Antibody side chains against a DUF4258 protein

How does an antibody grip a surface where charged groups, aromatic rings and exposed backbone lie side by side? That is the problem posed by this patch of helix and loop on a DUF4258 domain-containing protein from Actinomycetota. Covering the greasy parts also strips water from their polar neighbours, which then need new partners.

The target sequence: MWETADPDGREVILEQAGWLHIIRRHPYIGVAPEDVVAVIARPDERIPGRDADEEWYYRRGLGPSVWIRVVVHYEHGRGLIVTAFPRRSLP

The starting antibody Fv: VH: EVQLVQSGAEVKKPGSSVKVSCKASGGSFRKSTTSWVRQAPGQGLEWMGAIIPAQGTINYAQKFQGRVTITADESTSTAYMELSSLRSEDTAVYYCARSVLDSASMAYWGQGTLVTVSS VL: NFMLTQPHSVSESPGKTVTISCTRSSGKIKYYFVQWYQQRPGSAPTTVIYENNKRPSGVPDRFSGSIDSSSNSASLTISGLKTEDEADYYCQSVDSRLQVIIFGGGTKLTVL

Predicted starting complex, target first:
């Protein structure tokens, strides 16, 4: 399990099961779990997700594409990283 | 059911190139990873590289960087591996292998292509 | 790159159980999936375990896979050994940061 704080000071975690989900989909993602949590601590862009409890965190130049997106779901002031994947552009 | 059929055996001279084909039937060629793996006589399996057509992603093992080119033709569901500047130590059986994107269930393997490099 | 180290050979009698180890030299093995392949003489490899402990359709349940974090290793276990299990076995893993796939050196299983 890996943990960090987002820019608002909320705890955000990546569980081993979440990391295994990421690499099942993206085995060549070009990052380690520590890089994924580092995106949450120091994002280049931060965008609301599909729902009020979902936020998208981006870092430029990490991994095989222009961006990496890290998706966080928040509950009770704590975040869970649910996935990450490469993106060519912001939404 | 996924099947992978490879091109036939080849005999090559040192310094030349070889291009092996791997035609897939069944499953989603575009979304699947196709890997190239070789096995020298009496030796183990050695990964050479992989392609994911849908993502445009191509990865090469460091050992083969600069000598291997992996491509895919989605219209024929065929992956290709070209190895240049052949040496005698490149004599091996070359396999293609494929994963399914969303099942994570199995690599499917081609029958293998023997490439012999001799003078 | 990392290495996956397997014993060169193992042997056991029909009906018994054998375990083949696969030790990762760097990085934590539990962070990446381990696959196991069987290769009979003259044949292409086939998958017997994927994603650490899952069996493809048609693979008998006497084949099982496991991960041991303390020894940084994966294991393939074959119970109720049959003579048809005599083959070479390879483990395989990935390093997503380096974008590489590595095979173990292979283990020759002899069923005596």
């Amino acid at each position: 399990m890996w943990e960090t704080a987002d820019p608002d000071g909320r705890e955000v975690i990546l569980e081993q099961a979440g990391w295994l989900h990421i690499i099942r989909r993206h085995p060549y993602i070009g990052v380690a779990p520590e890089d994924v949590v580092a995106v949450i601590a120091r994002p280049d862009e931060r965008i609301p997700g599909r729902d009020a409890d979902e936020e998208w965190y981006y870092r430029r130049g990490l991994g095989p594409s222009v961006w990496i997106r890290v998706v966080v779901h928040y509950e009770h002031g704590r975040g869970l990283i649910v996935t990450a994947f490469p993106r060519r552009s912001l939404p | 059911e996924v099947q992978l059929v490879q091109s036939g055996a080849e005999v090559k001279k040192p310094g030349s190139s070889v291009k092996v084909s791997c035609k897939a039937s069944g499953g989603s060629f575009r979304k699947s990873t196709t890997s190239w793996v070789r096995q020298a006589p009496g030796q183990g399996l050695e990964w050479m590289g992989a392609i994911i057509p849908a993502q445009g992603t191509i990865n090469y093992a460091q050992k083969f960087q600069g000598r291997v080119t992996i491509t895919a033709d989605e219209s024929t569901s065929t992956a290709y591996m070209e190895l240049s500047s052949l040496r005698s130590e490149d004599t091996a059986v070359y396999y293609c292998a494929r994963s399914v994107l969303d099942s994570a269930s199995m690599a499917y393997w081609g029958q293998g292509t023997l490439v012999t490099v001799s003078s | 790159n990392f290495m996956l180290t397997q014993p060169h050979s193992v042997s056991e009698s029909p009906g018994k159980t054998v375990t083949i180890s696969c030790t990762r030299s760097s990085g934590k093995i539990k962070y990446y999936f381990v696959q196991w392949y069987q290769q009979r003489p003259g044949s292409a490899p086939t998958t017997v375990i994927y994603e650490n402990n899952k069996r493809p359709s048609g693979v008998p349940d006497r084949f099982s896979g496991s991960i041991d974090s303390s020894s940084n290793s994966a294991s393939l276990t074959i119970s109720g050994l049959k003579t048809e299990d005599e083959a070479d076995y390879y483990c395989q893993s990935v390093d997503s940061r380096l974008q590489v796939i590595i095979f173990g050196g292979g283990t020759k299983l002899t069923v005596l």

Every structure here is a computed prediction, and every outcome is judged from the modelled interface, not measured. HC and LC mark the antibody's heavy and light chains, and numbering runs sequentially along each chain. Each candidate is made from, and compared with, the best design so far, the incumbent.

1. LC Ser96 sits in CDR-L3, its partners unknown because the starting antibody cannot be placed reliably on the target. Does the LC S96I variant lose affinity? Yes, a loss is predicted. Isoleucine trades a small hydroxyl for a branched hydrocarbon, but this candidate's placement is also uncertain, so the cause stays open.

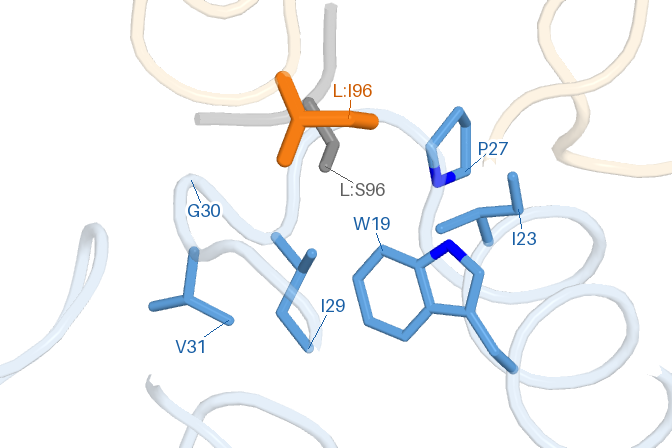
LC S96I, with the old side chain gray, the new one orange and target residues including Trp19, Ile23 and Pro27 blue. Only one of the repeated predictions is pictured each time, with dashes for its possible hydrogen bonds; the discussion ignores those that don't recur across predictions.

2. LC Y31F removes the hydroxyl from a CDR-L1 tyrosine whose contacts are likewise unknown. Does it favour binding or disfavour it? Neither, the prediction suggests. The hydroxyl may matter little at this stage, though no dependable structure confirms that. The starting design remains the incumbent.

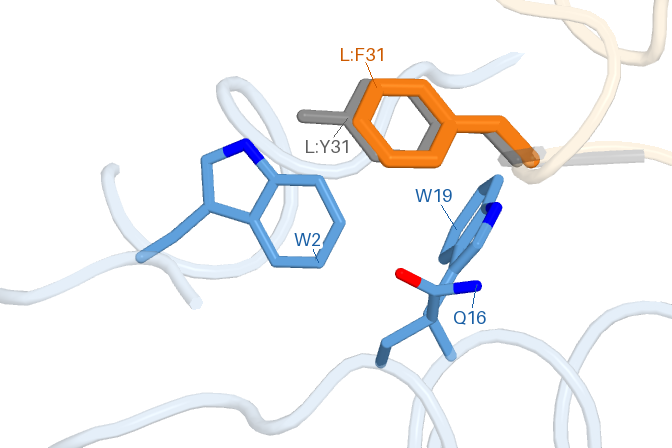
LC Y31F beside target Trp2, Gln16 and Trp19.

3. Suppose LC S96M puts a long, flexible side chain in place of the same unplaced CDR-L3 serine. What happens to binding? It is predicted to decrease. No contacts can be trusted, but isoleucine and methionine together hint that this position dislikes hydrophobic bulk.

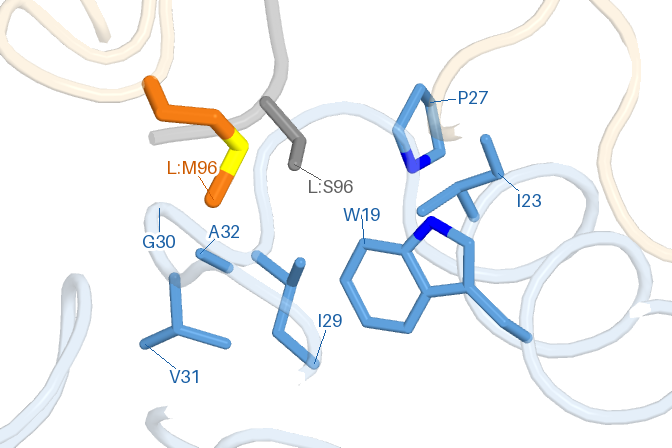
LC S96M among target Trp19, Ile23, Gly30 and Val31.

4. LC Gln99, also in CDR-L3, has no established partners. Could LC Q99W weaken the interaction? Yes, the model expects it to. A rigid indole may fit less easily than a slender amide, although the complex is too uncertain to show why.

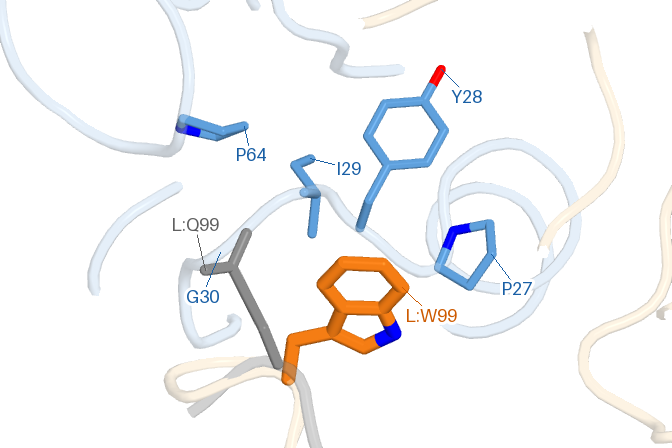
LC Q99W near target Tyr28, Gly30 and Pro64.

5. HC G56D adds an acid to CDR-H2, replacing a glycine whose surroundings are unresolved. Does this variant lose affinity? No, it gains predicted affinity, and the complex now takes a credible shape. HC Asp56 forms a salt bridge with target Arg88, which plausibly anchors the antibody in a way glycine cannot. This candidate becomes the incumbent.

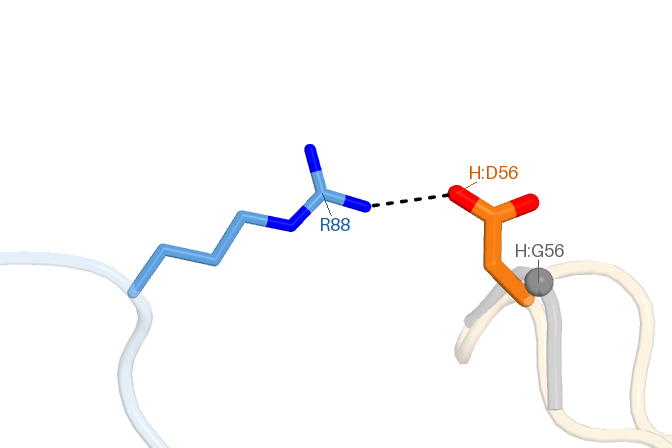
HC G56D with target Arg88.

6. In the new incumbent, HC Ser103 of CDR-H3 just grazes target Arg24. Does HC S103W favour binding or disfavour it? It strongly disfavours it in the prediction, and the antibody no longer settles into a reliable position. A light contact need not mean spare room, and tryptophan is probably too large here.

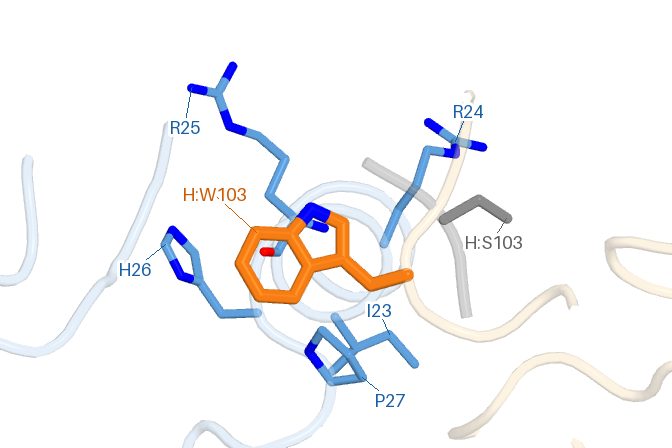
HC S103W alongside the target stretch from Ile23 to Pro27.

7. LC Phe33 in CDR-L1 rests against target Leu20 and Arg24, while LC Glu51 in CDR-L2 lies against that arginine and pairs with its charge. What happens if we introduce LC F33Y and LC E51D together? Modelled binding decreases, and the arrangement becomes uncertain. The shorter acid may struggle to reach, or the added hydroxyl may intrude; this pair cannot separate the two.

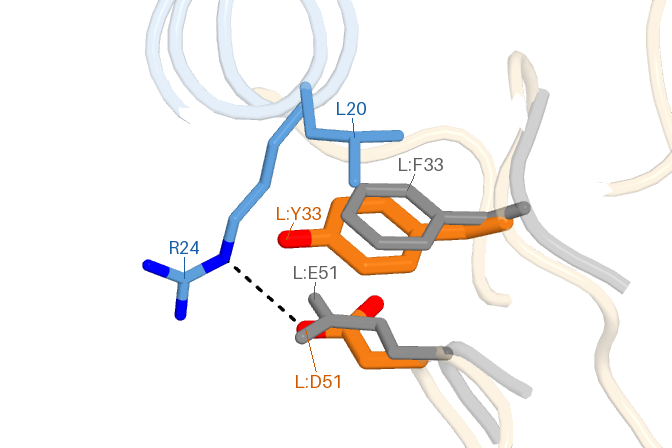
LC F33Y and LC E51D with target Leu20 and Arg24.

8. Could LC F33Y alone, on the ring that covers target Leu20 and Arg24, weaken the interaction? Yes, weaker binding is predicted. Tyrosine meets the same two residues, so the contacts do not explain the loss. Perhaps its hydroxyl gives up water without finding a hydrogen bond in return.

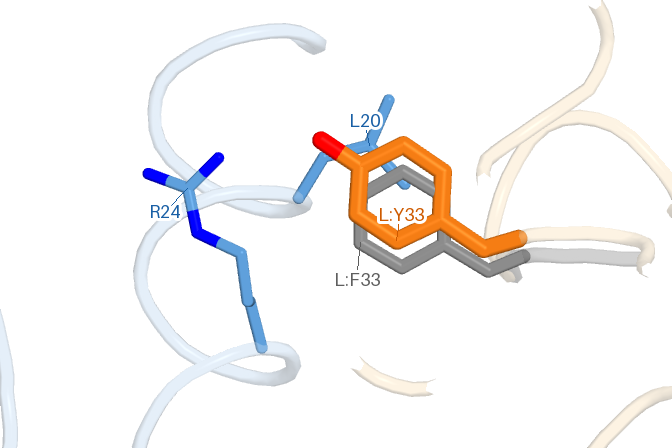
LC F33Y beside target Leu20 and Arg24.

9. LC Tyr31 leans on target Trp2, and its backbone hydrogen-bonds to target Trp19. Does the LC Y31W variant lose affinity? Yes, computed affinity falls. Tryptophan keeps both interactions and also reaches target Glu34, so touching more is not necessarily better. The larger ring may shield that acid from water, but the cause is unclear.

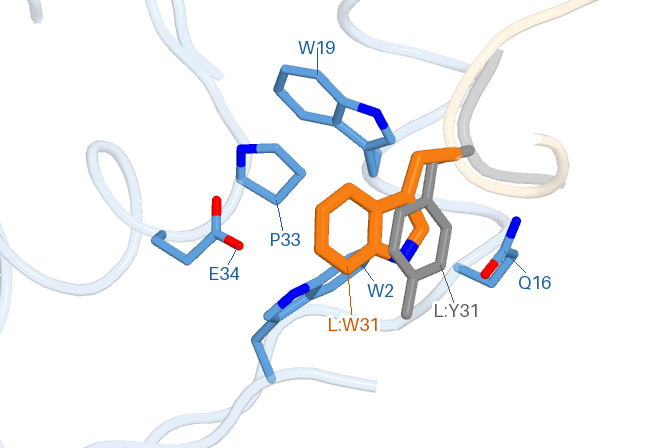
LC Y31W among target Trp2, Trp19 and Glu34.

10. HC Gln55 in CDR-H2 hydrogen-bonds to the backbone of target Arg25. Does HC Q55T favour binding or disfavour it? It is predicted to disfavour it heavily, leaving no trustworthy complex. Threonine is polar too, but it is short and branched, and probably cannot span the gap that glutamine bridges.

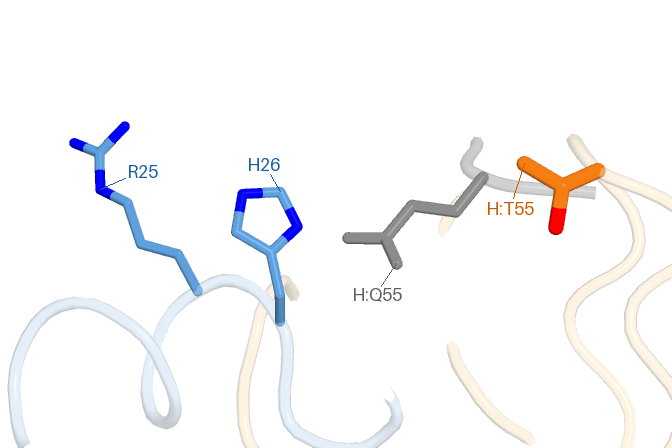
HC Q55T with target Arg25 and His26.

11. Suppose we combine HC S103G with LC Y31W, changing the serine that skims target Arg24 and the tyrosine that meets target Trp2 and Trp19. What happens to binding? The model has it decreasing, with the new contacts unresolved. Glycine may loosen CDR-H3, but the tryptophan is unfavourable by itself, so glycine's share is unknown.

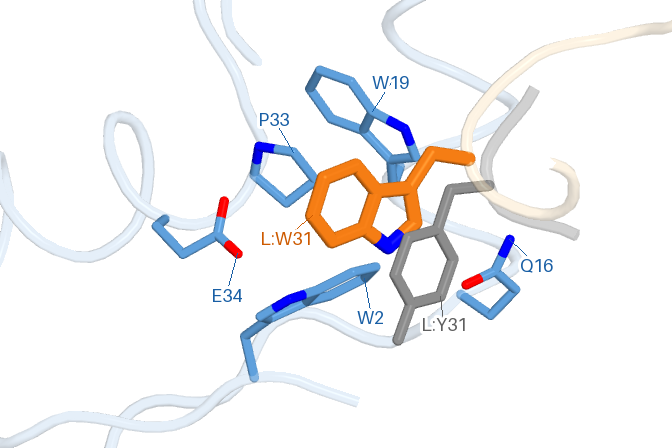
The LC Y31W edit near target Trp2, Gln16, Trp19 and Glu34.

12. HC Asp102 in CDR-H3 makes a salt bridge with target Arg25. Could HC D102A weaken the interaction? Unlikely; it is predicted to strengthen it greatly. Alanine only brushes target Arg24, Arg25 and Pro27, yet contacts appear elsewhere: LC Tyr31 meets target Gln16, LC Ser96 hydrogen-bonds to the backbone of target Pro27, and LC Ile101 rests on target Tyr28. Burying the aspartate may cost more than its bridge repays, and a smaller residue may let the light chain seat better. The edit joins HC G56D in the incumbent.

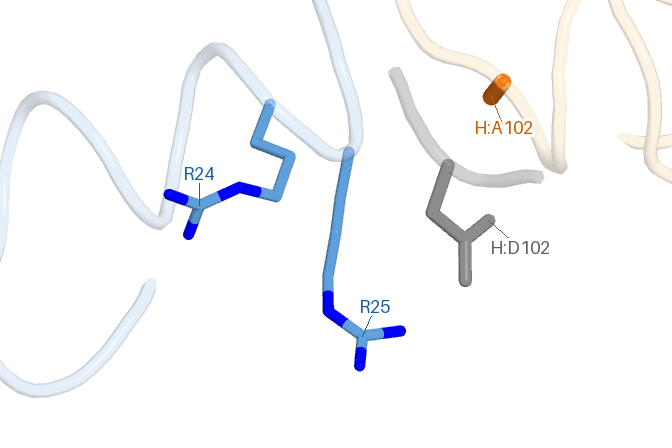
HC D102A beside target Arg24 and Arg25.

13. HC Ser103 now sits next to an alanine and lightly touches target Arg24 and Pro27. Does the HC S103W variant lose affinity in this setting? Yes, the predicted loss is again large, and the docking becomes unreliable. Trimming the neighbour apparently makes no room for an indole.

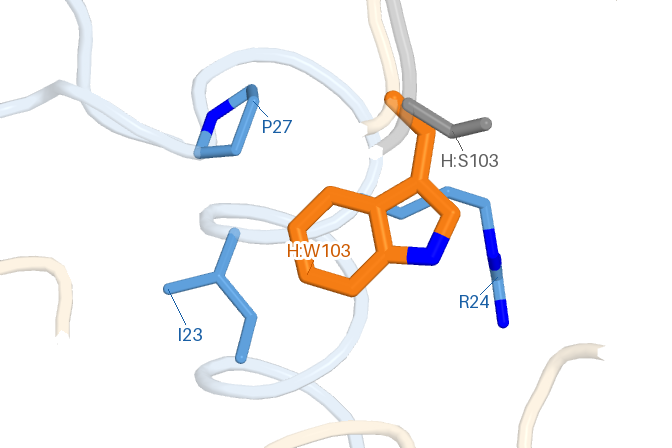
HC S103W with target Ile23, Arg24 and Pro27.

14. LC F33R replaces the ring lying against target Leu20 and Arg24 with a positive side chain. Does it favour binding or disfavour it? It sharply disfavours modelled binding. No convincing complex emerges, but arginine would plausibly both sacrifice nonpolar packing and repel target Arg24.

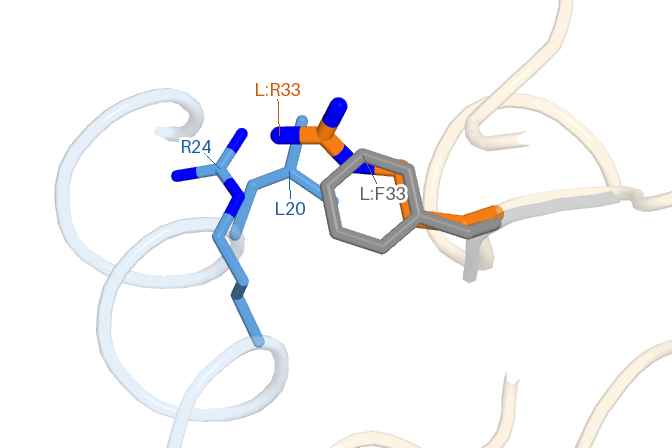
The LC F33R variant laid onto the incumbent's pose, with target Leu20 and Arg24.

15. In CDR-L3, LC Arg97 touches target Val31 and LC Ile101 touches target Tyr28. What happens to binding with LC R97K and LC I101T? A large increase is predicted. The lysine lies along target Gly30, Val31 and Ala32 and forms a salt bridge with target Asp35, while the threonine hydrogen-bonds to target Tyr28. HC Ile52 now meets target Pro27, LC Val94 meets target Tyr28, and LC Ser96 trades its bond to the target backbone at Pro27 for one at Val31. Better polar pairing may settle the whole loop, though neither edit can take the credit alone. Both pass into the incumbent.

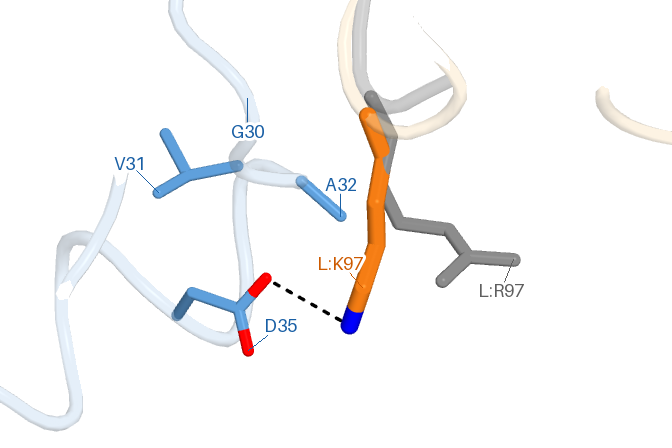
LC R97K with target Gly30, Val31, Ala32 and Asp35.

16. LC Lys97 holds that bridge to target Asp35, while LC Gln99 lies against target Tyr28 and Gly30 and bonds to the former's backbone. Could LC K97D with LC Q99V weaken the interaction? Yes, and severely, according to the model. The aspartate makes only a backbone-to-backbone bond with target Val31, the valine scarcely reaches glutamine's partners, and LC Ser96 loses its bonds to target Gly30 and Val31. New packing, of LC Phe33 on target Ile23 and LC Leu98 on target Trp19 and Ile23, does not compensate. The broken polar network is the likely cause, with each edit's share unknown.

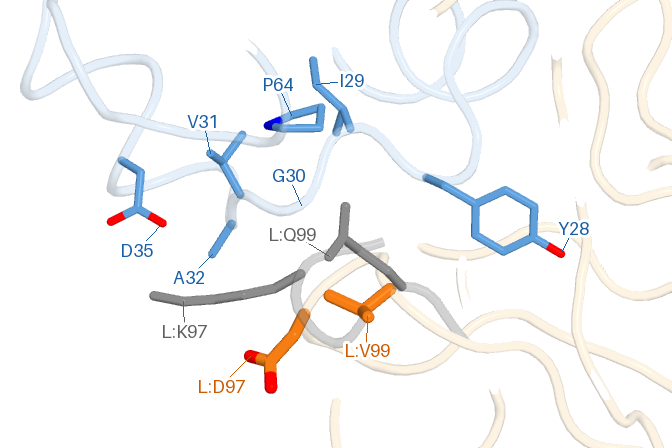
LC K97D and LC Q99V near target Tyr28, Gly30, Val31 and Asp35.

17. LC Ser96 bonds backbone to backbone with target Gly30 and also hydrogen-bonds to the backbone of target Val31. Does the LC S96D variant lose affinity? Yes, it is expected to. Aspartate keeps the first bond, swaps the second for one to the backbone of target Tyr28, and touches target Ile23, as LC Phe33 now does. However, HC Ala50 and LC Val94 both lose contact with target Tyr28, suggesting that the larger, charged residue nudges the target loop out of its seat.

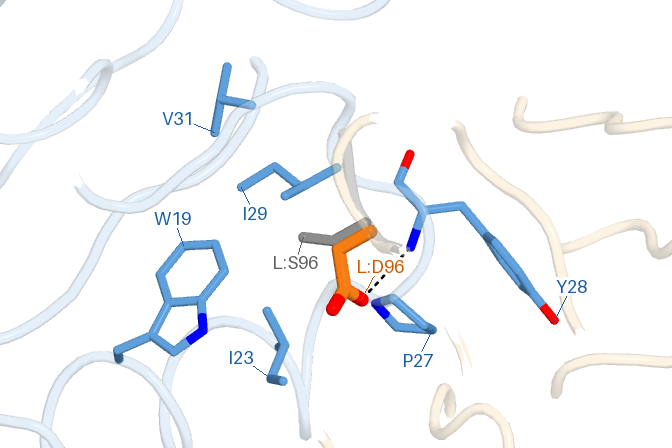
LC S96D among target Ile23, Pro27, Tyr28 and Val31.

The best design overall is candidate 15, carrying HC G56D, HC D102A, LC R97K and LC I101T. Its interface is modelled with confidence, and its predicted binding is far better than the starting antibody's.

Its sequence: VH: EVQLVQSGAEVKKPGSSVKVSCKASGGSFRKSTTSWVRQAPGQGLEWMGAIIPAQDTINYAQKFQGRVTITADESTSTAYMELSSLRSEDTAVYYCARSVLASASMAYWGQGTLVTVSS VL: NFMLTQPHSVSESPGKTVTISCTRSSGKIKYYFVQWYQQRPGSAPTTVIYENNKRPSGVPDRFSGSIDSSSNSASLTISGLKTEDEADYYCQSVDSKLQVTIFGGGTKLTVL

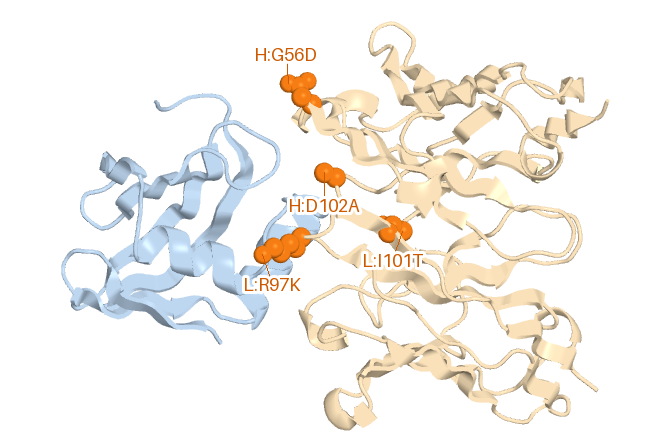
The whole final complex, with the target pale blue, the antibody pale orange and side chains that differ from the start as orange spheres.

What, then, does this target want? Along its loop, the predictions favour polar side chains of the right reach: serine at LC 96 and glutamine at LC 99 for the target backbone, lysine at LC 97 for target Asp35, and threonine at LC 101 for target Tyr28. That tyrosine also nestles against HC Trp47, HC Ala50, HC Asn59 and LC Val94. In CDR-H2 they favour glutamine at HC 55, reaching target Arg25 and His26, and aspartate at HC 56, facing target Arg88. Against the helix they prefer tyrosine to tryptophan at LC 31, and a plain phenylalanine at LC 33, with LC Glu51 pairing with target Arg24. CDR-H3 does best with small, neutral residues, alanine at HC 102 and serine at HC 103.

The predictions argue against bulk at HC 103, LC 96 or LC 99, a shorter side chain at HC 55, and a hydroxyl or positive charge at LC 33. Nor does every target arginine call for an acid: aspartate improves modelled binding at HC 56, yet at HC 102 the design fares far better without it.